# Tuning a minibinder against a MoaD family protein

The target, a MoaD family protein from Acetomicrobium (possibly one domain of it): MIVRFYASLRDVTGTKEARIAGCKTVGELLKRMCDKYGKAFEDLLLRDGSLIVGVMVLVNGTHIAHLQGLDTPLSDDCVVDVFPPVAGG

The starting design, a 90-residue minibinder: NKMKREEIKALKEEVIELAEAVLELIDKYPDVKNAKYYKKQIKRYLEEIKNKDLTLKELEDYREIFMALRNLFIKEIKRAKARKKKKKNQ

The site centred on the target's strand residues Y6, M56, L58 and F83. Around this largely hydrophobic surface lay the target's A7 to D11 stretch, its N60 to H66 loop and helix, and its tail, V86 to G89. The binder faced the site with helices 2 and 3.

All structures and effects on binding were computed, not measured. Each mutant was compared with the template, the best design up to that point, and its mutations were carried forward only if it became the new template. Target residues are labelled as such; all others are the binder's.

## Helix 3 and the target's tail

The first mutant combined Q41E, D61E and Y62I. Predicted binding was diminished. In helix 2, E41 lay against target M56 as the glutamine had. In helix 3, position 61 kept target A7 but lost target V86, and position 62 kept target V86 but lost target A87. E64 also stopped packing against target R10. Thinner packing may explain the decline, though no single mutation could be blamed.

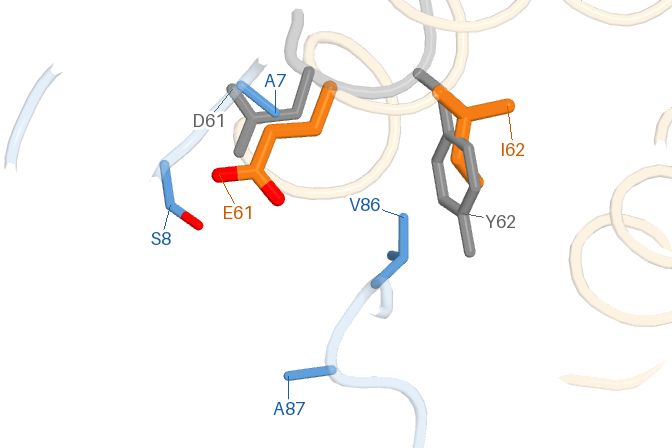
D61E and Y62I near target A7, S8, V86 and A87, with old side chains gray, new ones orange and target residues blue. Each close-up shows one of several predicted models, with close polar atoms joined by dashes; the text counts only contacts that most of the models share.

All told, the E64V mutant was predicted to bind more weakly. E64, in helix 3, had hydrogen-bonded to the backbone of target A7 and rested against target R10, forming a salt bridge. Valine, incapable of either polar interaction, met target Y6 instead. Farther away, N34 lost target T62 and Y38 lost its hydrogen bond to target G61. The new nonpolar contact seemed a poor trade for the carboxylate.

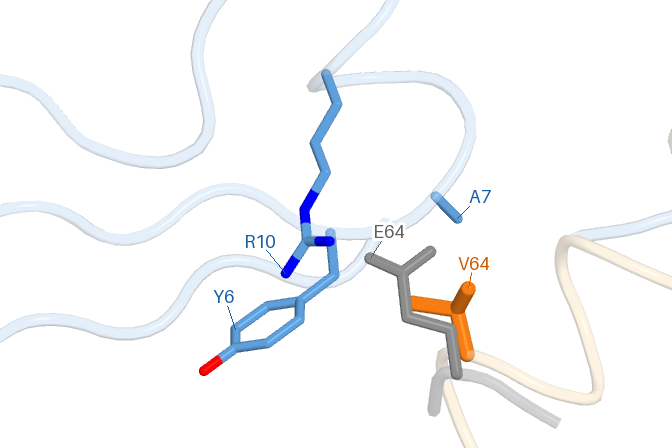
E64V beside target Y6, A7 and R10.

Introducing E58Q, D61Y and L69R into helix 3 sharply lowered predicted binding. E58 had touched target V86, D61 target A7 and V86, and L69 target M56. No reliable placement emerged for the mutant. An arginine's charge could be costly on a hydrophobic surface, but this combination did not isolate that effect.

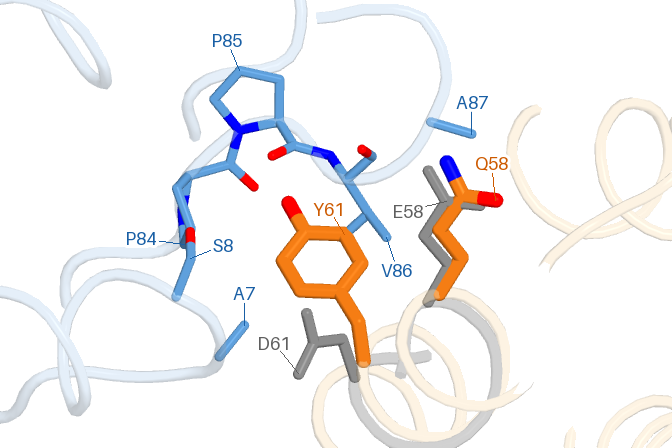
D61Y and E58Q, overlaid on the template's pose, near target A7, S8 and P84 to A87.

Next came E48I, in helix 2. Modelled binding was diminished. Glutamate had only grazed target A87, whereas isoleucine settled against target G88. Meanwhile E58 shifted from target V86 to target A87, D61 lost target V86, and N34 stopped packing against target T62. These rearrangements apparently outweighed the local gain.

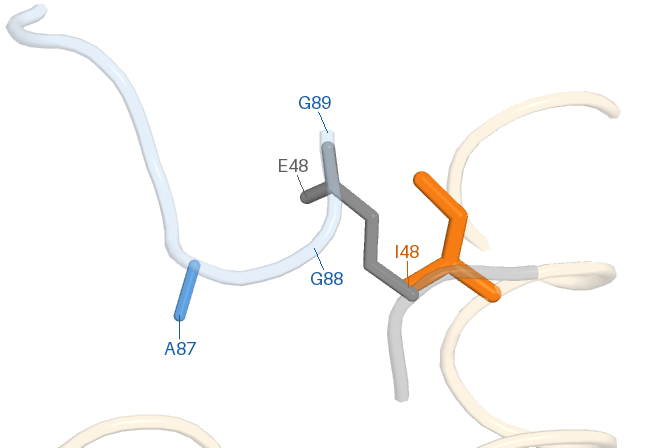
E48I beside target A87, G88 and G89.

On its own, D61Y gave a mutant predicted to bind more strongly, and it became the template. Tyrosine kept aspartate's contacts with target A7 and V86, reached target S8 and hydrogen-bonded to target D11. A long, neutral hydrogen-bond donor plausibly suited that acidic neighbour. This also pointed to E58Q, L69R or their combined context as the trouble in the earlier triple mutant.

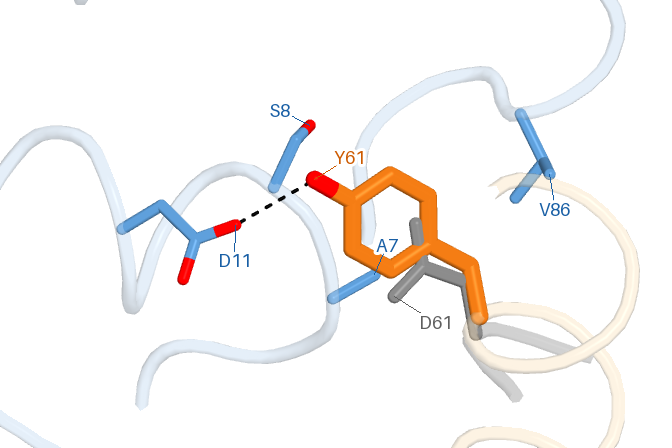
D61Y among target A7, S8, D11 and V86.

Introducing K52E greatly lowered expected binding. K52, in the loop before helix 3, had leaned on target A87, and the mutant could not be positioned with confidence. Reversing the charge may have been unfavorable near the target's C-terminus, but the packing contact alone did not explain so large a drop.

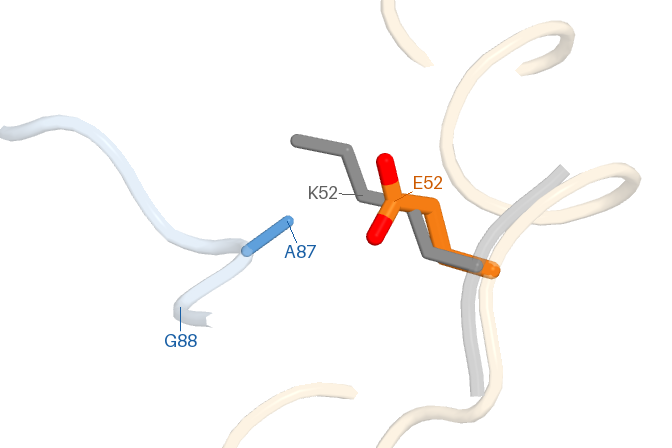
K52E, overlaid on the template's pose, near target A87 and G88.

## The strand surface around target M56

Q41L, E64Q and A68I were examined together. Predicted binding was severely diminished, and the binder's position became uncertain. In the template, Q41 met target M56, E64 paired with target R10, and A68 in helix 3 sat against target Y6 and F83. Removing the charge at 64 or crowding the space at 68 could each have contributed, as could the change at 41.

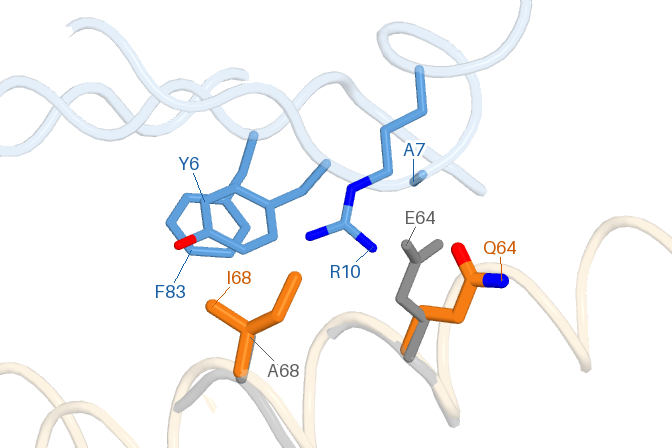
E64Q and A68I, overlaid on the template's pose, near target Y6, A7, R10 and F83.

Overall, the Y37W mutant bound more strongly in the prediction and became the template. In the preceding template, Y37 in helix 2 had packed only against target H66. Tryptophan covered target M56, L58, H63 and H66. Its broader ring system probably helped by spanning the hydrophobic strand and the neighbouring histidines.

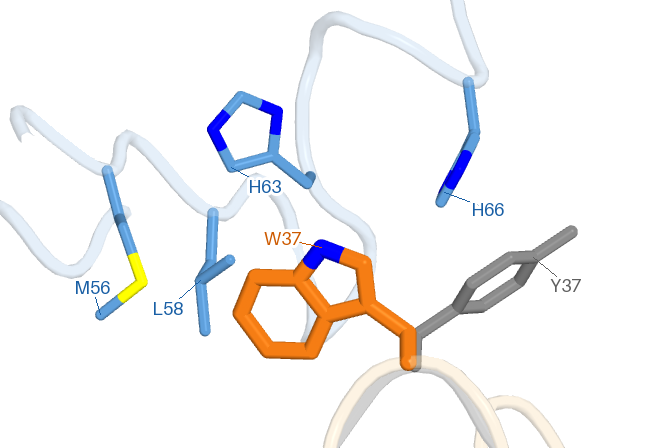
Y37W among target M56, L58, H63 and H66.

Introducing Q41F, K52S and Y62M lowered computed binding steeply. F41 kept target M56 and added target H63, and L69 gained target M56, but W37 lost target M56 and L58. S52 gave up target A87, while M62 retained target V86. Phenylalanine may have competed with tryptophan for the same surface, although the other mutations could share responsibility.

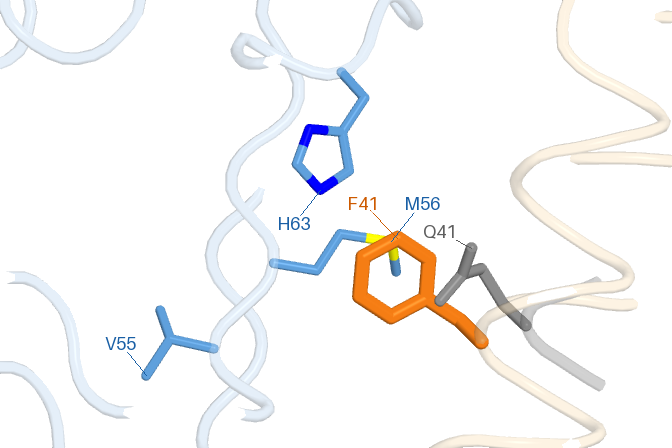
Q41F beside target V55, M56 and H63.

## The rim of the interface

The next mutant carried Y29H, Y45H and Y61D. Predicted binding was essentially unaffected, so the template stayed. Loop position 29 had no lasting target contact with either residue, and position 45 in helix 2 remained against target M56. Restoring D61 gave up target S8 and the hydrogen bond to target D11. The contacts did not explain why this cost nothing apparent; the advantage of Y61 may have depended on the surrounding sequence.

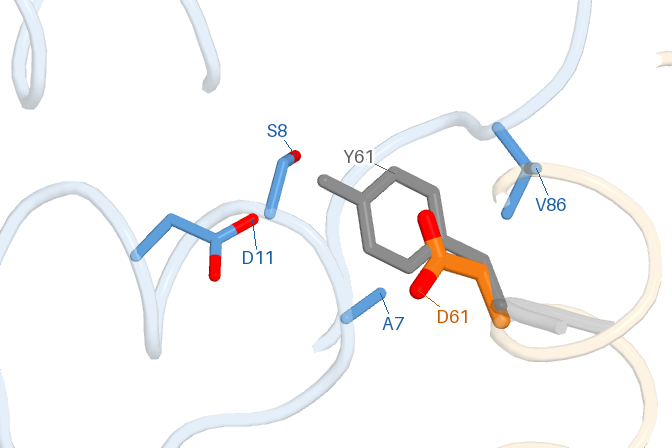
Y61D among target A7, S8, D11 and V86.

All told, the E58D mutant was expected to bind about as well as the template. The shorter acid only brushed target V86, where glutamate had packed, while K52 gained a hydrogen bond to the backbone of target A87. The changes may have offset each other, or both may have mattered little.

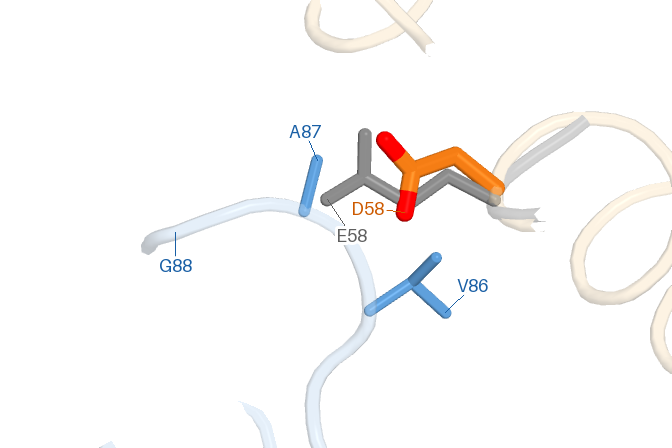
E58D beside target V86, A87 and G88.

Introducing R79K left predicted binding about the same. Arginine, far along helix 3, had scarcely reached target N60, and lysine made no persistent contact. The swap preserved the charge at a position with seemingly little to lose.

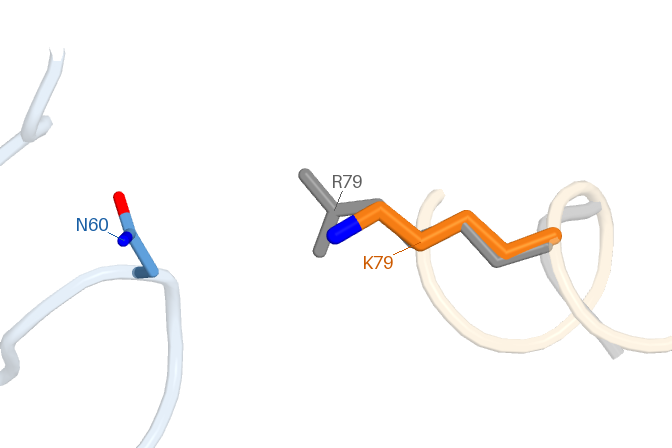
R79K near target N60.

## The helix faces over the target's strands

I65Q was examined next. Modelled binding was greatly diminished. I65, in the middle of helix 3, had rested on target F83, and the mutant yielded no trustworthy arrangement. Glutamine presumably put a polar amide where the aromatic ring favored a hydrocarbon partner. Burying an amide is costly unless something replaces its hydrogen bonds to water.

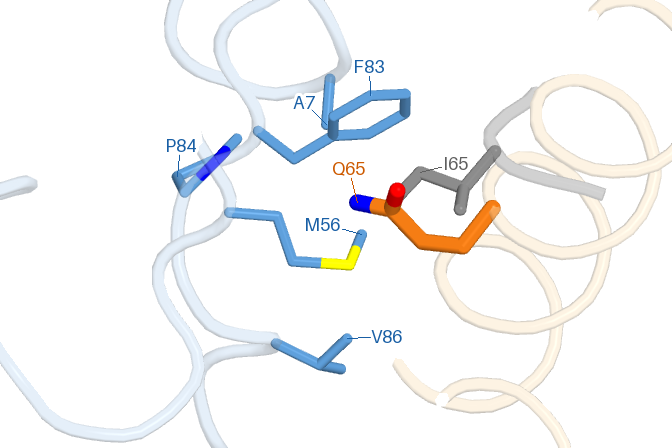
I65Q, overlaid on the template's pose, near target A7, M56, F83, P84 and V86.

Taken together, E64D, A68G and L72I gave stronger predicted binding, and all three entered the template. D64 preserved the hydrogen bond to the backbone of target A7 and the packing and salt bridge with target R10. G68 only skimmed target Y6, where alanine had contacted target Y6 and F83. I72 kept target D81 and added target F83, which L69 now also reached. Smaller residues at 64 and 68 may have let helix 3 settle onto that ring, but no mutation was tested alone.

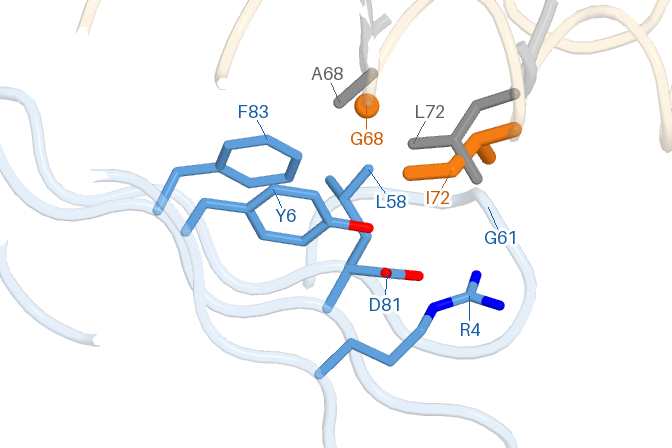
L72I and A68G near target R4, Y6, L58, G61, D81 and F83.

Introducing Y45F left computed binding essentially intact, and the template kept tyrosine. Either ring lay against target M56, as histidine had earlier, suggesting that the hydroxyl contributed little.

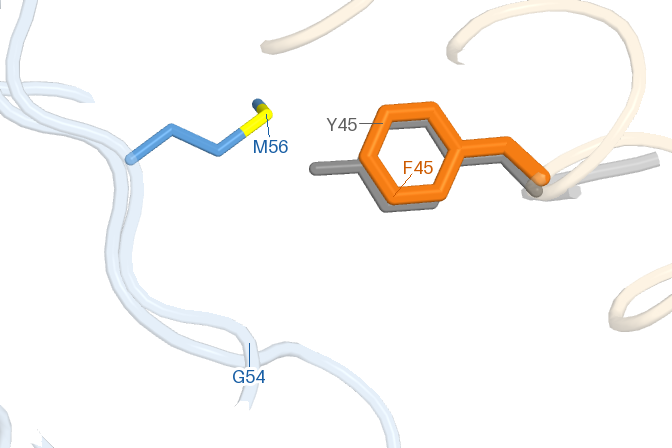
Y45F beside target G54 and M56.

## The target's loops and the surface between them

K52R, E58Q and E76M were examined together. Predicted binding was largely unaffected. R52 maintained the contact with target A87, and Q58 the one with target V86. In helix 3, M76 packed against target G61, where glutamate had only grazed target N60 and G61. That closer fit brought no evident net benefit.

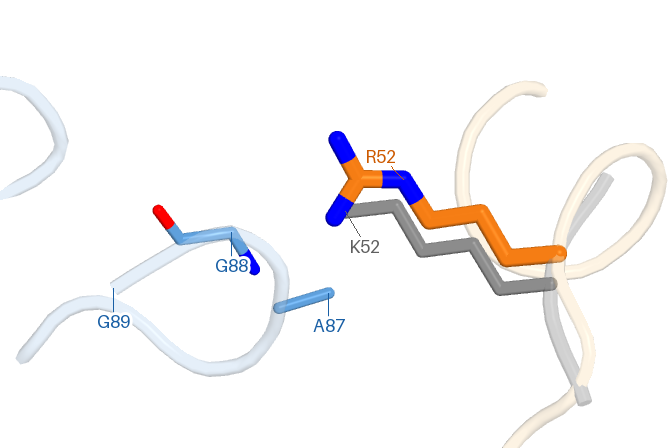
K52R beside target A87, G88 and G89.

On balance, the mutant with E58Q, E76M and R79K was predicted to bind more weakly. Q58 and M76 behaved as before, and K79 lost arginine's faint contact with target N60. Y61 gained packing against target D11, but N34 lost its hydrogen bond to the backbone of target G61, and K52 left target A87. Each mutation had appeared in a neutral mutant, so these indirect losses may have reflected the particular combination.

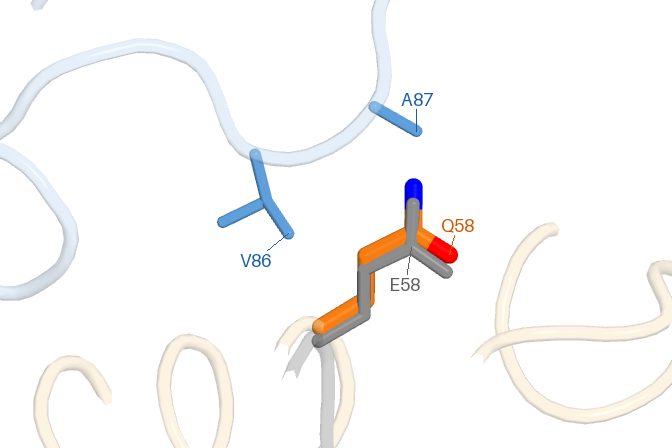
E58Q beside target V86 and A87.

Introducing D64Y drastically lowered expected binding, leaving no dependable model of the complex. Tyrosine removed the carboxylate that had engaged target R10 and the backbone of target A7, and added considerable bulk. Together with the valine and glutamine mutants, this suggested that position 64 needed an acid.

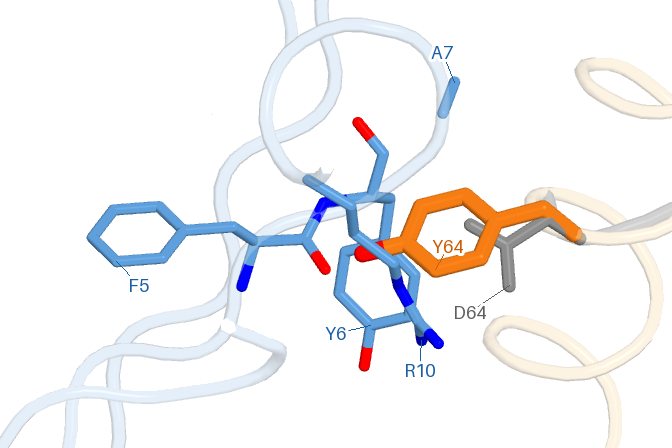
D64Y, overlaid on the template's pose, near target F5, Y6, A7 and R10.

L69M was then examined. Predicted binding was diminished. Methionine kept leucine's contact with target F83 and added target M56. K33 gained a hydrogen bond to the backbone of target N60 and Y38 reached target L58, while K52 lost target A87. That loss, or the cost of ordering a more flexible side chain, may have mattered, but the contacts offered no clear explanation.

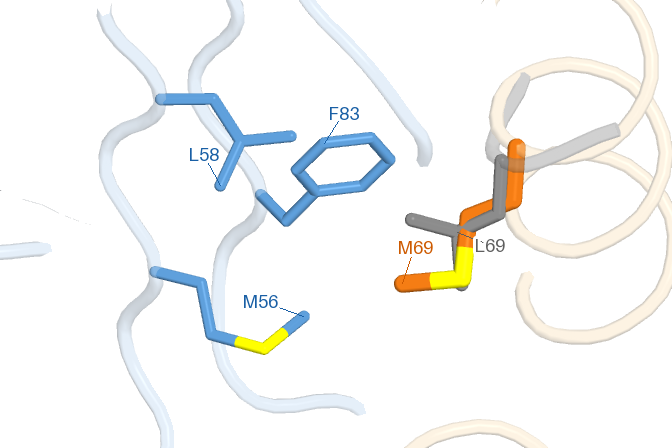
L69M among target M56, L58 and F83.

## The whole interface

The best design carried Y37W, D61Y, E64D, A68G and L72I. It was predicted to bind far better than the starting design, with a confidently modelled interface.

Its sequence: NKMKREEIKALKEEVIELAEAVLELIDKYPDVKNAKWYKKQIKRYLEEIKNKDLTLKELEYYRDIFMGLRNIFIKEIKRAKARKKKKKNQ

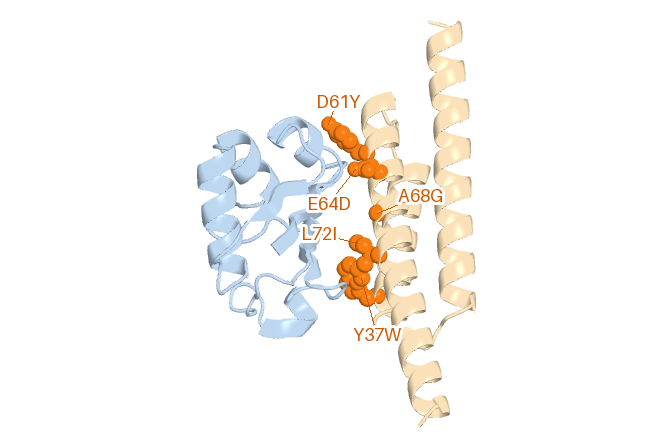
The final complex, with the target pale blue, the binder pale orange and side chains that differ from the start as orange spheres.

The predictions favored a hydrophobic centre with polar anchors around it. At the centre, they preferred tryptophan at 37 across target M56, L58, H63 and H66, and branched aliphatic residues at 65, 69 and 72 around target F83. Position 68 was small in every template, though G68 and I72 were supported only as a set with D64. The clearest polar preference was an acid at 64, facing target R10 and the backbone of target A7. Tyrosine at 61 helped in one setting, probably by reaching target S8 and D11. The best design also retained hydrogen bonds from N34 and Y38 to the loop around target G61. At 52, either lysine or arginine served beside target A87.

The predictions disfavored removing the acid at 64, a polar residue at 65, an acid at 52, isoleucine at 48 and methionine at 69. Every mutant that replaced Q41 also fared worse, though always with other mutations present. Positions 45, 58 and 79 tolerated conservative single changes. Added contacts often came with losses elsewhere, so the predictions tended to favor side chains that covered more of the target while leaving the rest of the interface in place.